# Tuning a minibinder against a YxeA family protein

The target was a YxeA family protein from Vagococcus silagei, or possibly one domain of it: MINMKKFLVFLLVSGVLVGGPLYYYYVNYNTTDYYTQINKGGKRTYDTEDGNPDARHYKYEYQLESFNDKGEKRVESFNTVEDKPLKENAYLKLKINKKKGVMGWEEVTKDALPKTIEEKFSK

The starting binder had 93 residues: SDVREIRIHAYRNRNGDLIIRIRIVDRDGNEYYFYYVEDRDDPLPRIQAQRRGDDDSARSLNLDEFEELLRELGGREALRRFREALEELRAQQ

At the start, the binder's fifth strand paired with the target strand carrying Trp105 and Glu107. Its first strand lay near target Asp47, Glu49 and Asp50, while its middle strands faced the target's Val81–Glu82 loop. All structures and binding outcomes here were computed, and none was measured in an assay. Each variant was built on the current lead and compared with it.

## The loop at 42–44 and the neighboring strands

The first variant combined Leu44Glu and Arg46Gln. Leu44 had rested against target Tyr25 and Tyr29, and Arg46 against target Met103. It scored below the starting design, and the binder could not be placed reliably. Lost nonpolar contact may have contributed, though the two changes were not separated.

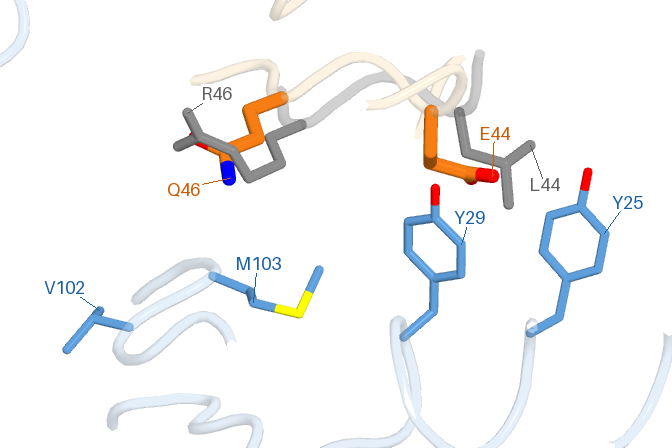
Leu44Glu and Arg46Gln near target Tyr25, Tyr29 and Met103, with old side chains gray, new ones orange and target residues blue. Only one of the repeated predictions is pictured each time, with dashes for its possible hydrogen bonds; the text goes by what most predictions agree on, which may be fewer bonds.

Next came Asp42Ile with Ala58Lys. Asp42 had hydrogen-bonded to target Tyr29 and formed a salt bridge with Lys100, while Ala58 touched target Trp105 and paired with the Glu107 backbone. The pair was predicted to diminish binding greatly. Again no dependable pose emerged, so lost polar contacts and crowding by lysine were only possible explanations.

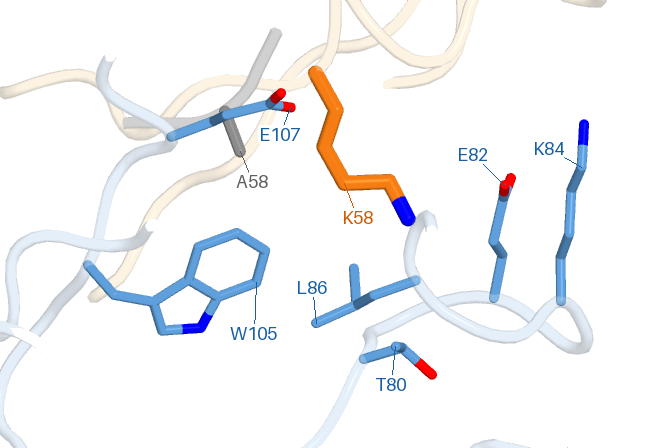
Ala58Lys near target Trp105 and Glu107.

Leu44Asp replaced the leucine lying against the target tyrosines, alongside Glu88Arg and Leu89Tyr at helix positions without steady target contact. This variant scored about level with the start and was not kept. The binder shifted, and Asp44 formed a salt bridge with target Lys100. Leucine thus appeared dispensable, at least in this combination.

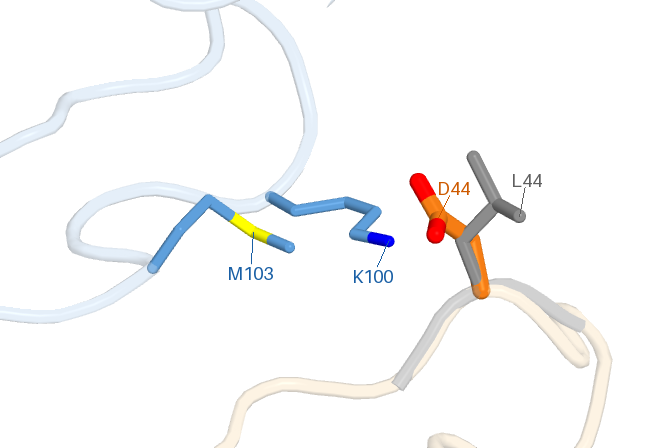
Leu44Asp near target Lys100 and Met103, with the old binder overlaid on the new pose.

Arg21Met removed a side chain that made a salt bridge with target Asp47 and a hydrogen bond to the Val81 backbone. It came out behind in the prediction. The binder docked differently, with Met21 against target Trp105. Methionine can make neither polar interaction, which suggested that arginine helped set the orientation.

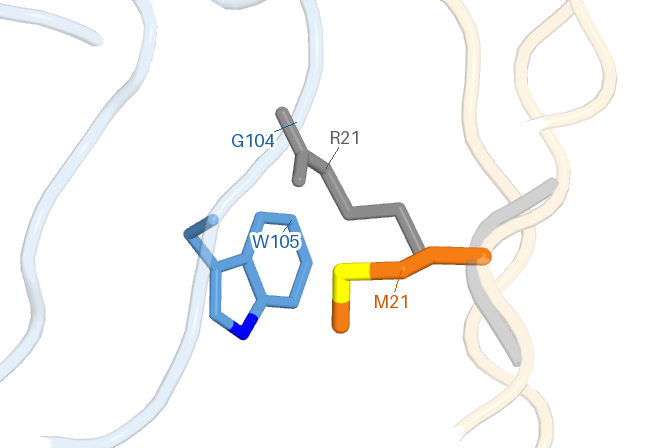
Arg21Met near target Gly104 and Trp105, with the old binder overlaid on the new pose.

Ala58Ser altered the residue beside target Trp105 and Glu107, together with Asn62Asp and Glu68Arg, where neither old residue touched the target consistently. The variant scored above the start and became the current lead. Ser58 kept the backbone pairing with Glu107. Binder Arg14 gained backbone pairing with target Thr48, while Tyr11 lost its hydrogen bond to target Asp47. The contacts did not reveal which change helped.

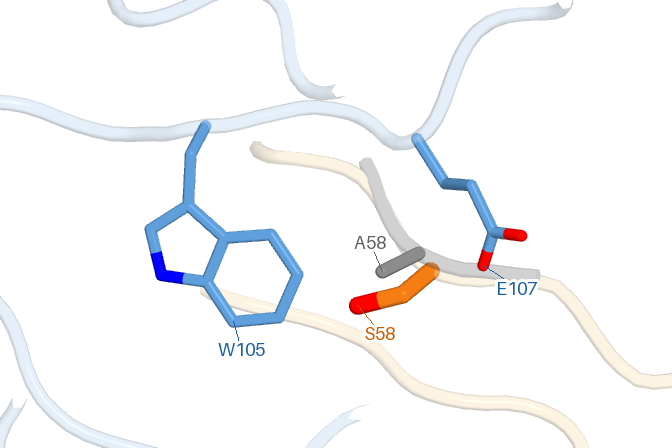
Ala58Ser beside target Trp105 and Glu107.

## The first strand and the Glu82 loop

Tyr11Phe, Asn13Ser and Tyr33Arg were tried together. Tyr11 had lain against target Glu49 and His57, Asn13 against target Asp47, and Tyr33 against target Glu82. The combination was predicted to diminish binding. Phe11 kept the same neighbors and Arg33 added a salt bridge to Glu82, but Ser13 only grazed the target. The new charge pair apparently did not cover what was lost.

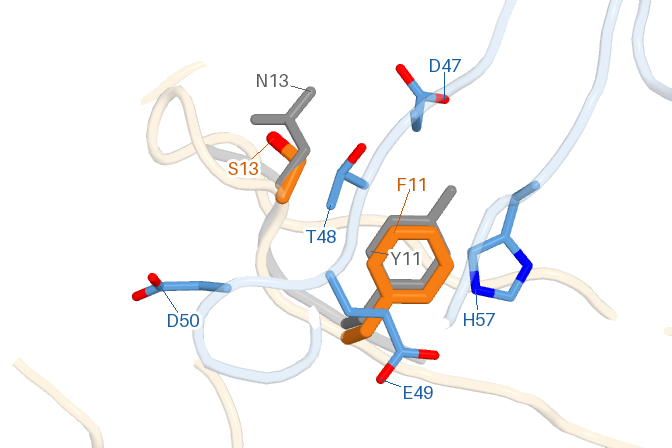
Tyr11Phe and Asn13Ser near target Asp47, Glu49, Asp50 and His57.

Another variant paired Ile19Tyr with Arg52Ile. Ile19 had just brushed target Asp47, whereas Arg52 formed a salt bridge with target Glu82. It scored below the current lead. Tyr19 added no real contact and Ile52 scarcely reached target Lys84, making the missing salt bridge a plausible cause.

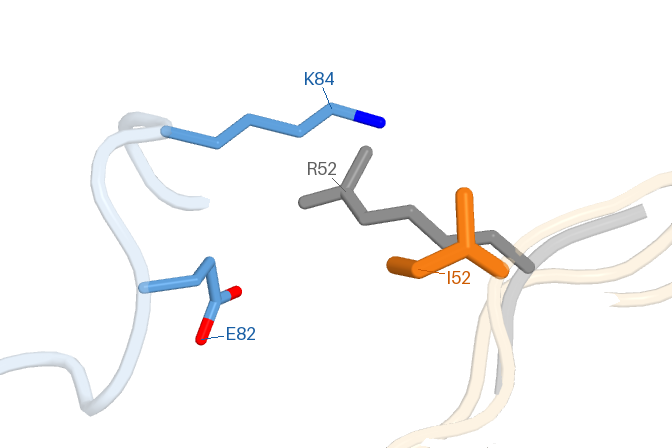
Arg52Ile near target Glu82 and Lys84.

## The loop at 53–56 and the fifth strand

Asp55Arg reversed the charge of a loop residue with no steady target contact. It came out far ahead in the prediction and became the current lead. Arg55 itself only skimmed target Lys87 and residues 107–109, but the binder moved. Gln50 now hydrogen-bonded to the backbone of target Asn79 and Val81, while Asp42 and Leu44 lost contacts with target Tyr29.

The strand pairing also slid by two residues, leaving binder Asp56, Ser58 and Ser60 opposite target Glu107, Trp105 and Met103. Replacing an acid near Glu107 may have eased this move, and the gain probably came from the new arrangement as a whole.

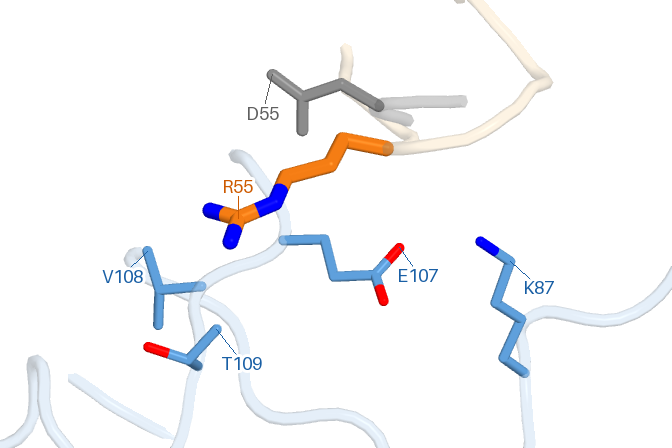
Asp55Arg near target Lys87, Glu107, Val108 and Thr109, with the old binder overlaid on the new pose.

Gly53Arg and Ser57Pro followed. The Gly53 backbone had hydrogen-bonded to target Lys87, and Ser57 touched target Glu106. This variant scored far below the current lead. Arg53 lost that bond, Pro57 sat against target Glu107, and the binder shifted back toward Tyr29. Glycine permits unusual turns, and proline restricts the backbone and lacks an amide hydrogen, so either change could have upset the local shape.

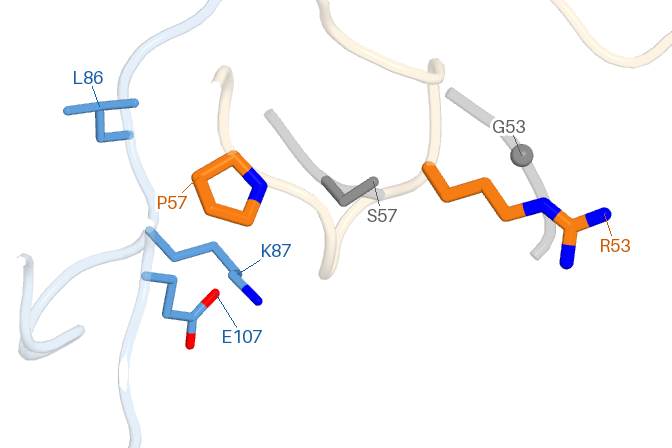
Ser57Pro and Gly53Arg near target Leu86, Lys87 and Glu107, with the old binder overlaid on the new pose.

Tyr11Arg, at the contact with target Glu49 and His57, came with Asp56Trp. Asp56 had formed a salt bridge with target Lys87, touched Trp105 and paired with the Glu107 backbone. Together they were predicted to diminish binding. Trp56 kept the pairing and lay against target Lys84, Leu86 and Trp105, but Arg11 made only glancing contact and binder Arg12 lost its pairing with target Asp50. The extra bulk seemingly did not offset a looser first strand and a lost salt bridge.

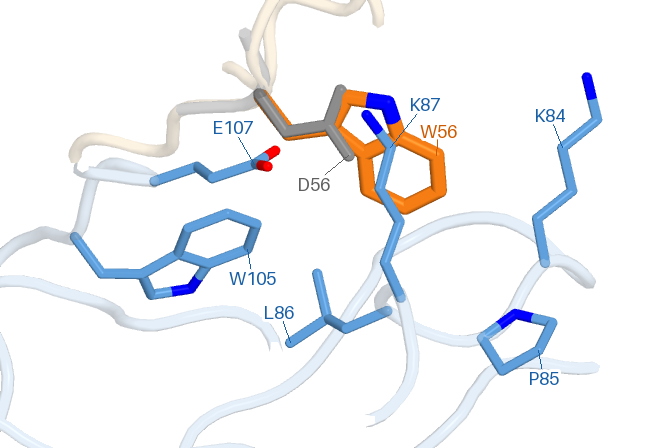
Asp56Trp near target Lys84, Leu86, Lys87, Trp105 and Glu107.

The same two positions were changed as Tyr11His and Asp56Tyr, with Gln50Val replacing the glutamine bonded to the target's Asn79 and Val81 backbone. The result came out behind in the prediction. His11 kept tyrosine's neighbors and Tyr56 touched target Leu86, but Val50 could only lean on Val81. In the shifted pose, the binder loop also let go of target Lys87. These lost polar contacts may have outweighed the nonpolar ones.

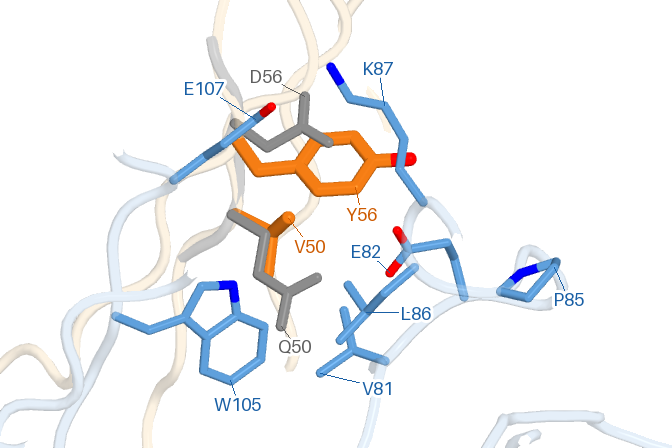
Asp56Tyr and Gln50Val near target Val81, Leu86, Lys87 and Glu107, with the old binder overlaid on the new pose.

Arg55Asp and Asp56Gly changed both the lightly touching arginine and the aspartate that engaged target Lys87 and Glu107. The variant scored well below the current lead. Both new residues made only faint contact, the pairing at 56 vanished, and Gln50 lost its bond to target Asn79 as the binder moved. A flexible glycine may have loosened the strand's start, though its effect was not isolated.

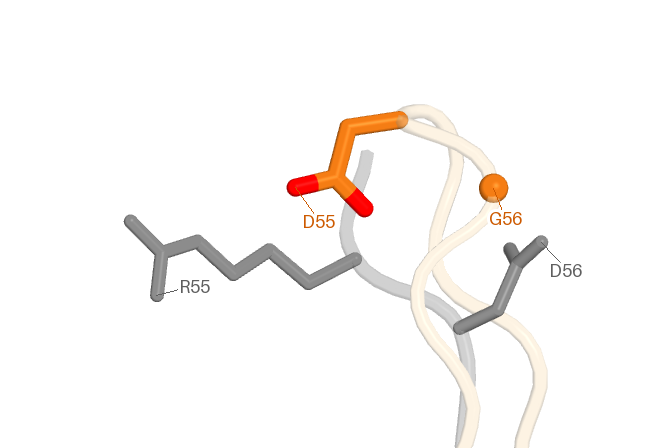
Arg55Asp and Asp56Gly, with the old binder overlaid on the new pose and no target residue near enough to draw.

Asp56Asn removed the charge at that position, while Arg14Met replaced a residue lightly touching target Thr48, Asp50 and Pro53. Predicted binding was essentially unchanged, so the current lead stayed. Met14 touched target Gly51. Asn56 kept the backbone pairing and hydrogen-bonded to target Glu107, which perhaps compensated for losing the Lys87 salt bridge.

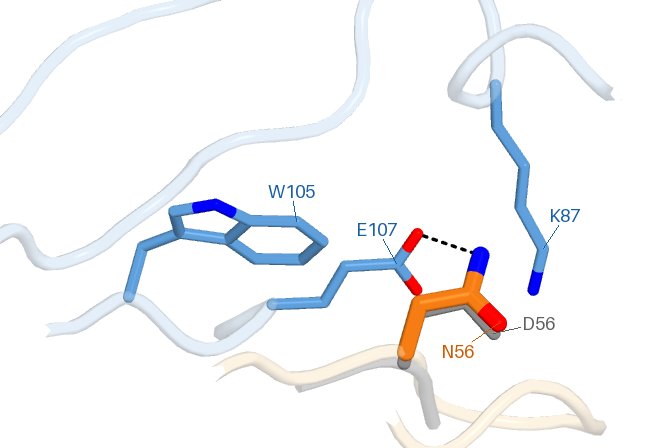
Asp56Asn beside target Lys87, Trp105 and Glu107.

The next variant combined Arg7Glu with the reversions Ser58Ala and Arg68Glu. Only Ser58 had steadily engaged the target, touching Trp105 and pairing with its backbone. The combination was predicted to diminish binding sharply. Ala58 returned to pairing with target Glu107, the Tyr29 contacts reappeared, and Gln50 lost its hydrogen bonds. The binder had slipped toward its original arrangement, whether through the lost serine or the more negative overall charge.

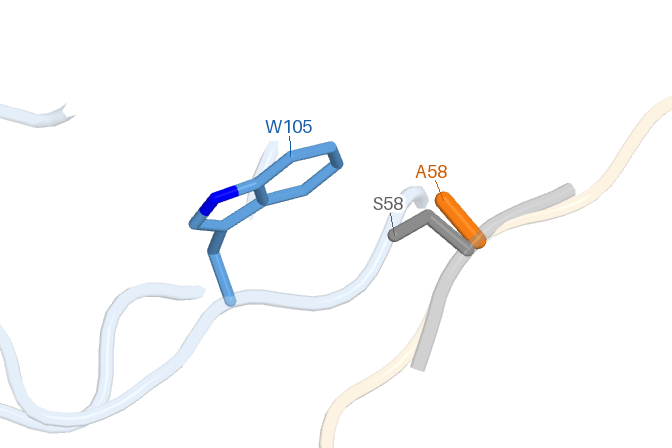
Ser58Ala beside target Trp105, with the old binder overlaid on the new pose.

## Contacts with Glu82 and Met103

Tyr33His came with Ser60Leu. Tyr33 had rested against target Val81 and Glu82, while Ser60 touched target Met103 and bonded to its backbone. The pair was predicted to boost binding and became the current lead. His33 added a hydrogen bond to Glu82. Leu60 gave up serine's side-chain bond but kept the backbone pairing, with a nonpolar side chain suited to methionine. Either or both could have supplied the gain.

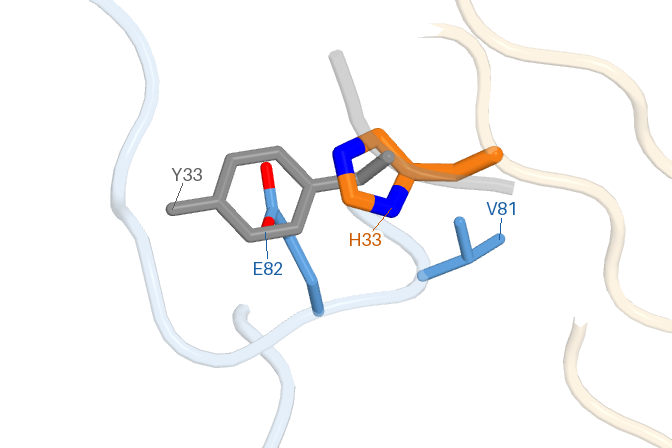
Tyr33His beside target Val81 and Glu82.

Arg52Lys kept the positive charge of a residue that formed a salt bridge with target Glu82 and hydrogen-bonded to the Lys84 and Pro85 backbone. It came out far behind in the prediction. Lys52 held no steady contact, and the pose shifted. Charge alone seemed insufficient, probably because arginine's longer, branched tip can reach several acceptors at once.

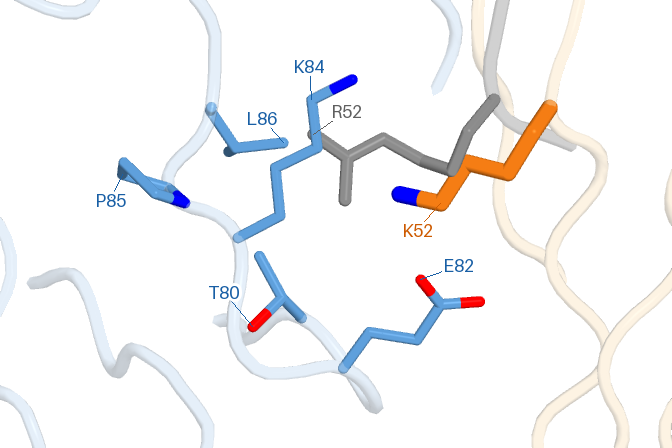
Arg52Lys near target Glu82, Lys84 and Pro85.

Arg52Glu put an acid in place of the same arginine. This scored far below the current lead. Glu52 only brushed target Glu82 and Lys84, and binder Gln50 and Gly53 lost hydrogen bonds to the target. Glutamate cannot donate to backbone carbonyls and likely repelled Glu82.

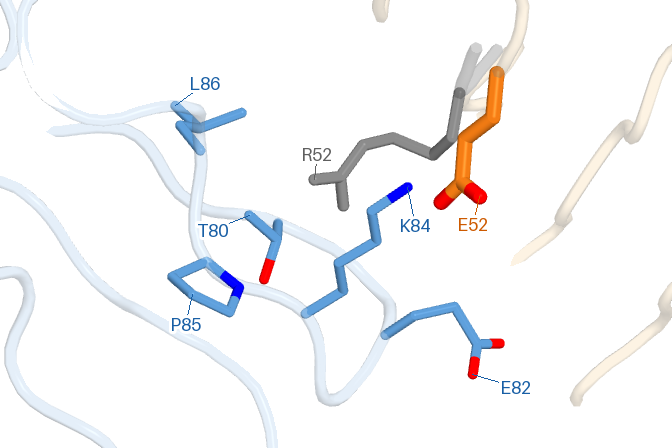
Arg52Glu near target Glu82, Lys84 and Pro85.

## Beside Asp47 and Glu107

Asn13Ile changed the first-strand residue lying against target Asp47. It came out roughly even in the prediction and was not kept. Ile13 held the same contact, and binder Tyr35 gained a bond to Asp47 while Arg14 lost target Thr48. Position 13 did not seem to need a polar group.

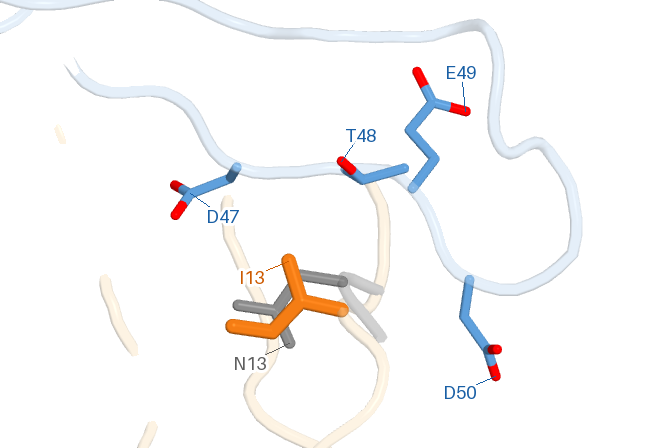
Asn13Ile near target Asp47, Thr48, Glu49 and Asp50.

Arg55Asp was then tested alone, replacing the arginine that skimmed target Lys87, Glu107 and Val108. It scored about the same as the current lead, which stayed. Asp55 sat near the like-charged Glu107, yet the pose held. With His33 and Leu60 present, the arrangement apparently no longer depended on Arg55, a reminder that a change's value depends on its background.

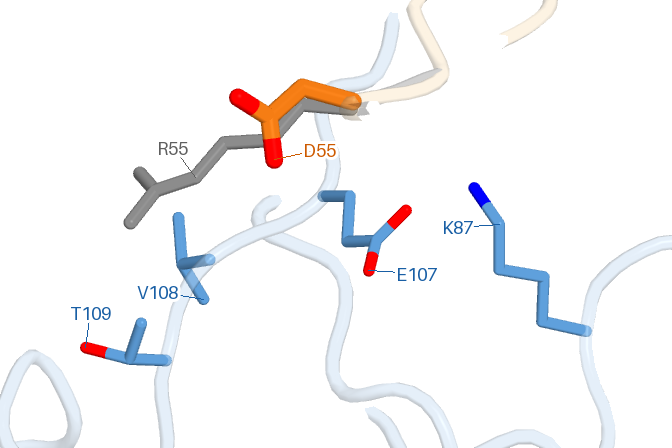
Arg55Asp near target Lys87, Glu107, Val108 and Thr109.

## What the predictions favor

The best design carried Tyr33His, Asp55Arg, Ala58Ser, Ser60Leu, Asn62Asp and Glu68Arg. It scored far above the start, with a confidently predicted interface: SDVREIRIHAYRNRNGDLIIRIRIVDRDGNEYHFYYVEDRDDPLPRIQAQRRGDRDSSRLLDLDEFERLLRELGGREALRRFREALEELRAQQ

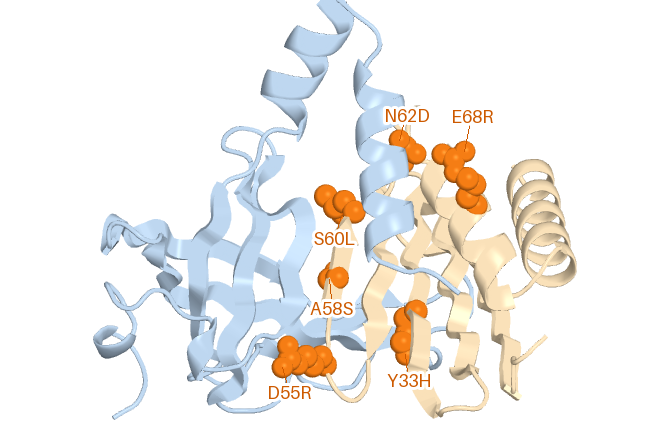
The final complex, with the target pale blue, the binder pale orange and the changed side chains as orange spheres.

The predictions favored pairing binder positions 56, 58 and 60 with the backbone of target Glu107, Trp105 and Met103. Aspartate or asparagine suited 56, while Ser58 and Leu60 each arrived in an improved combination. Arg55 helped reach this arrangement but was later dispensable.

Along the target's 79–87 stretch, the favored side chains were hydrogen-bond donors: Gln50 to the backbone, His33 to Glu82 and, most clearly, Arg52 to both. Arginine was also preferred to methionine at binder position 21, where it reached the target's Val81 backbone. On the first strand, Tyr11 covered target Asp47, Glu49 and His57, while position 13 accepted isoleucine.

The clearest things to avoid were lysine or glutamate at 52 and methionine at 21. Evidence from combined changes also argued against replacing Tyr11, Gln50 or Gly53, and against glycine or large aromatics at 56 and proline at 57.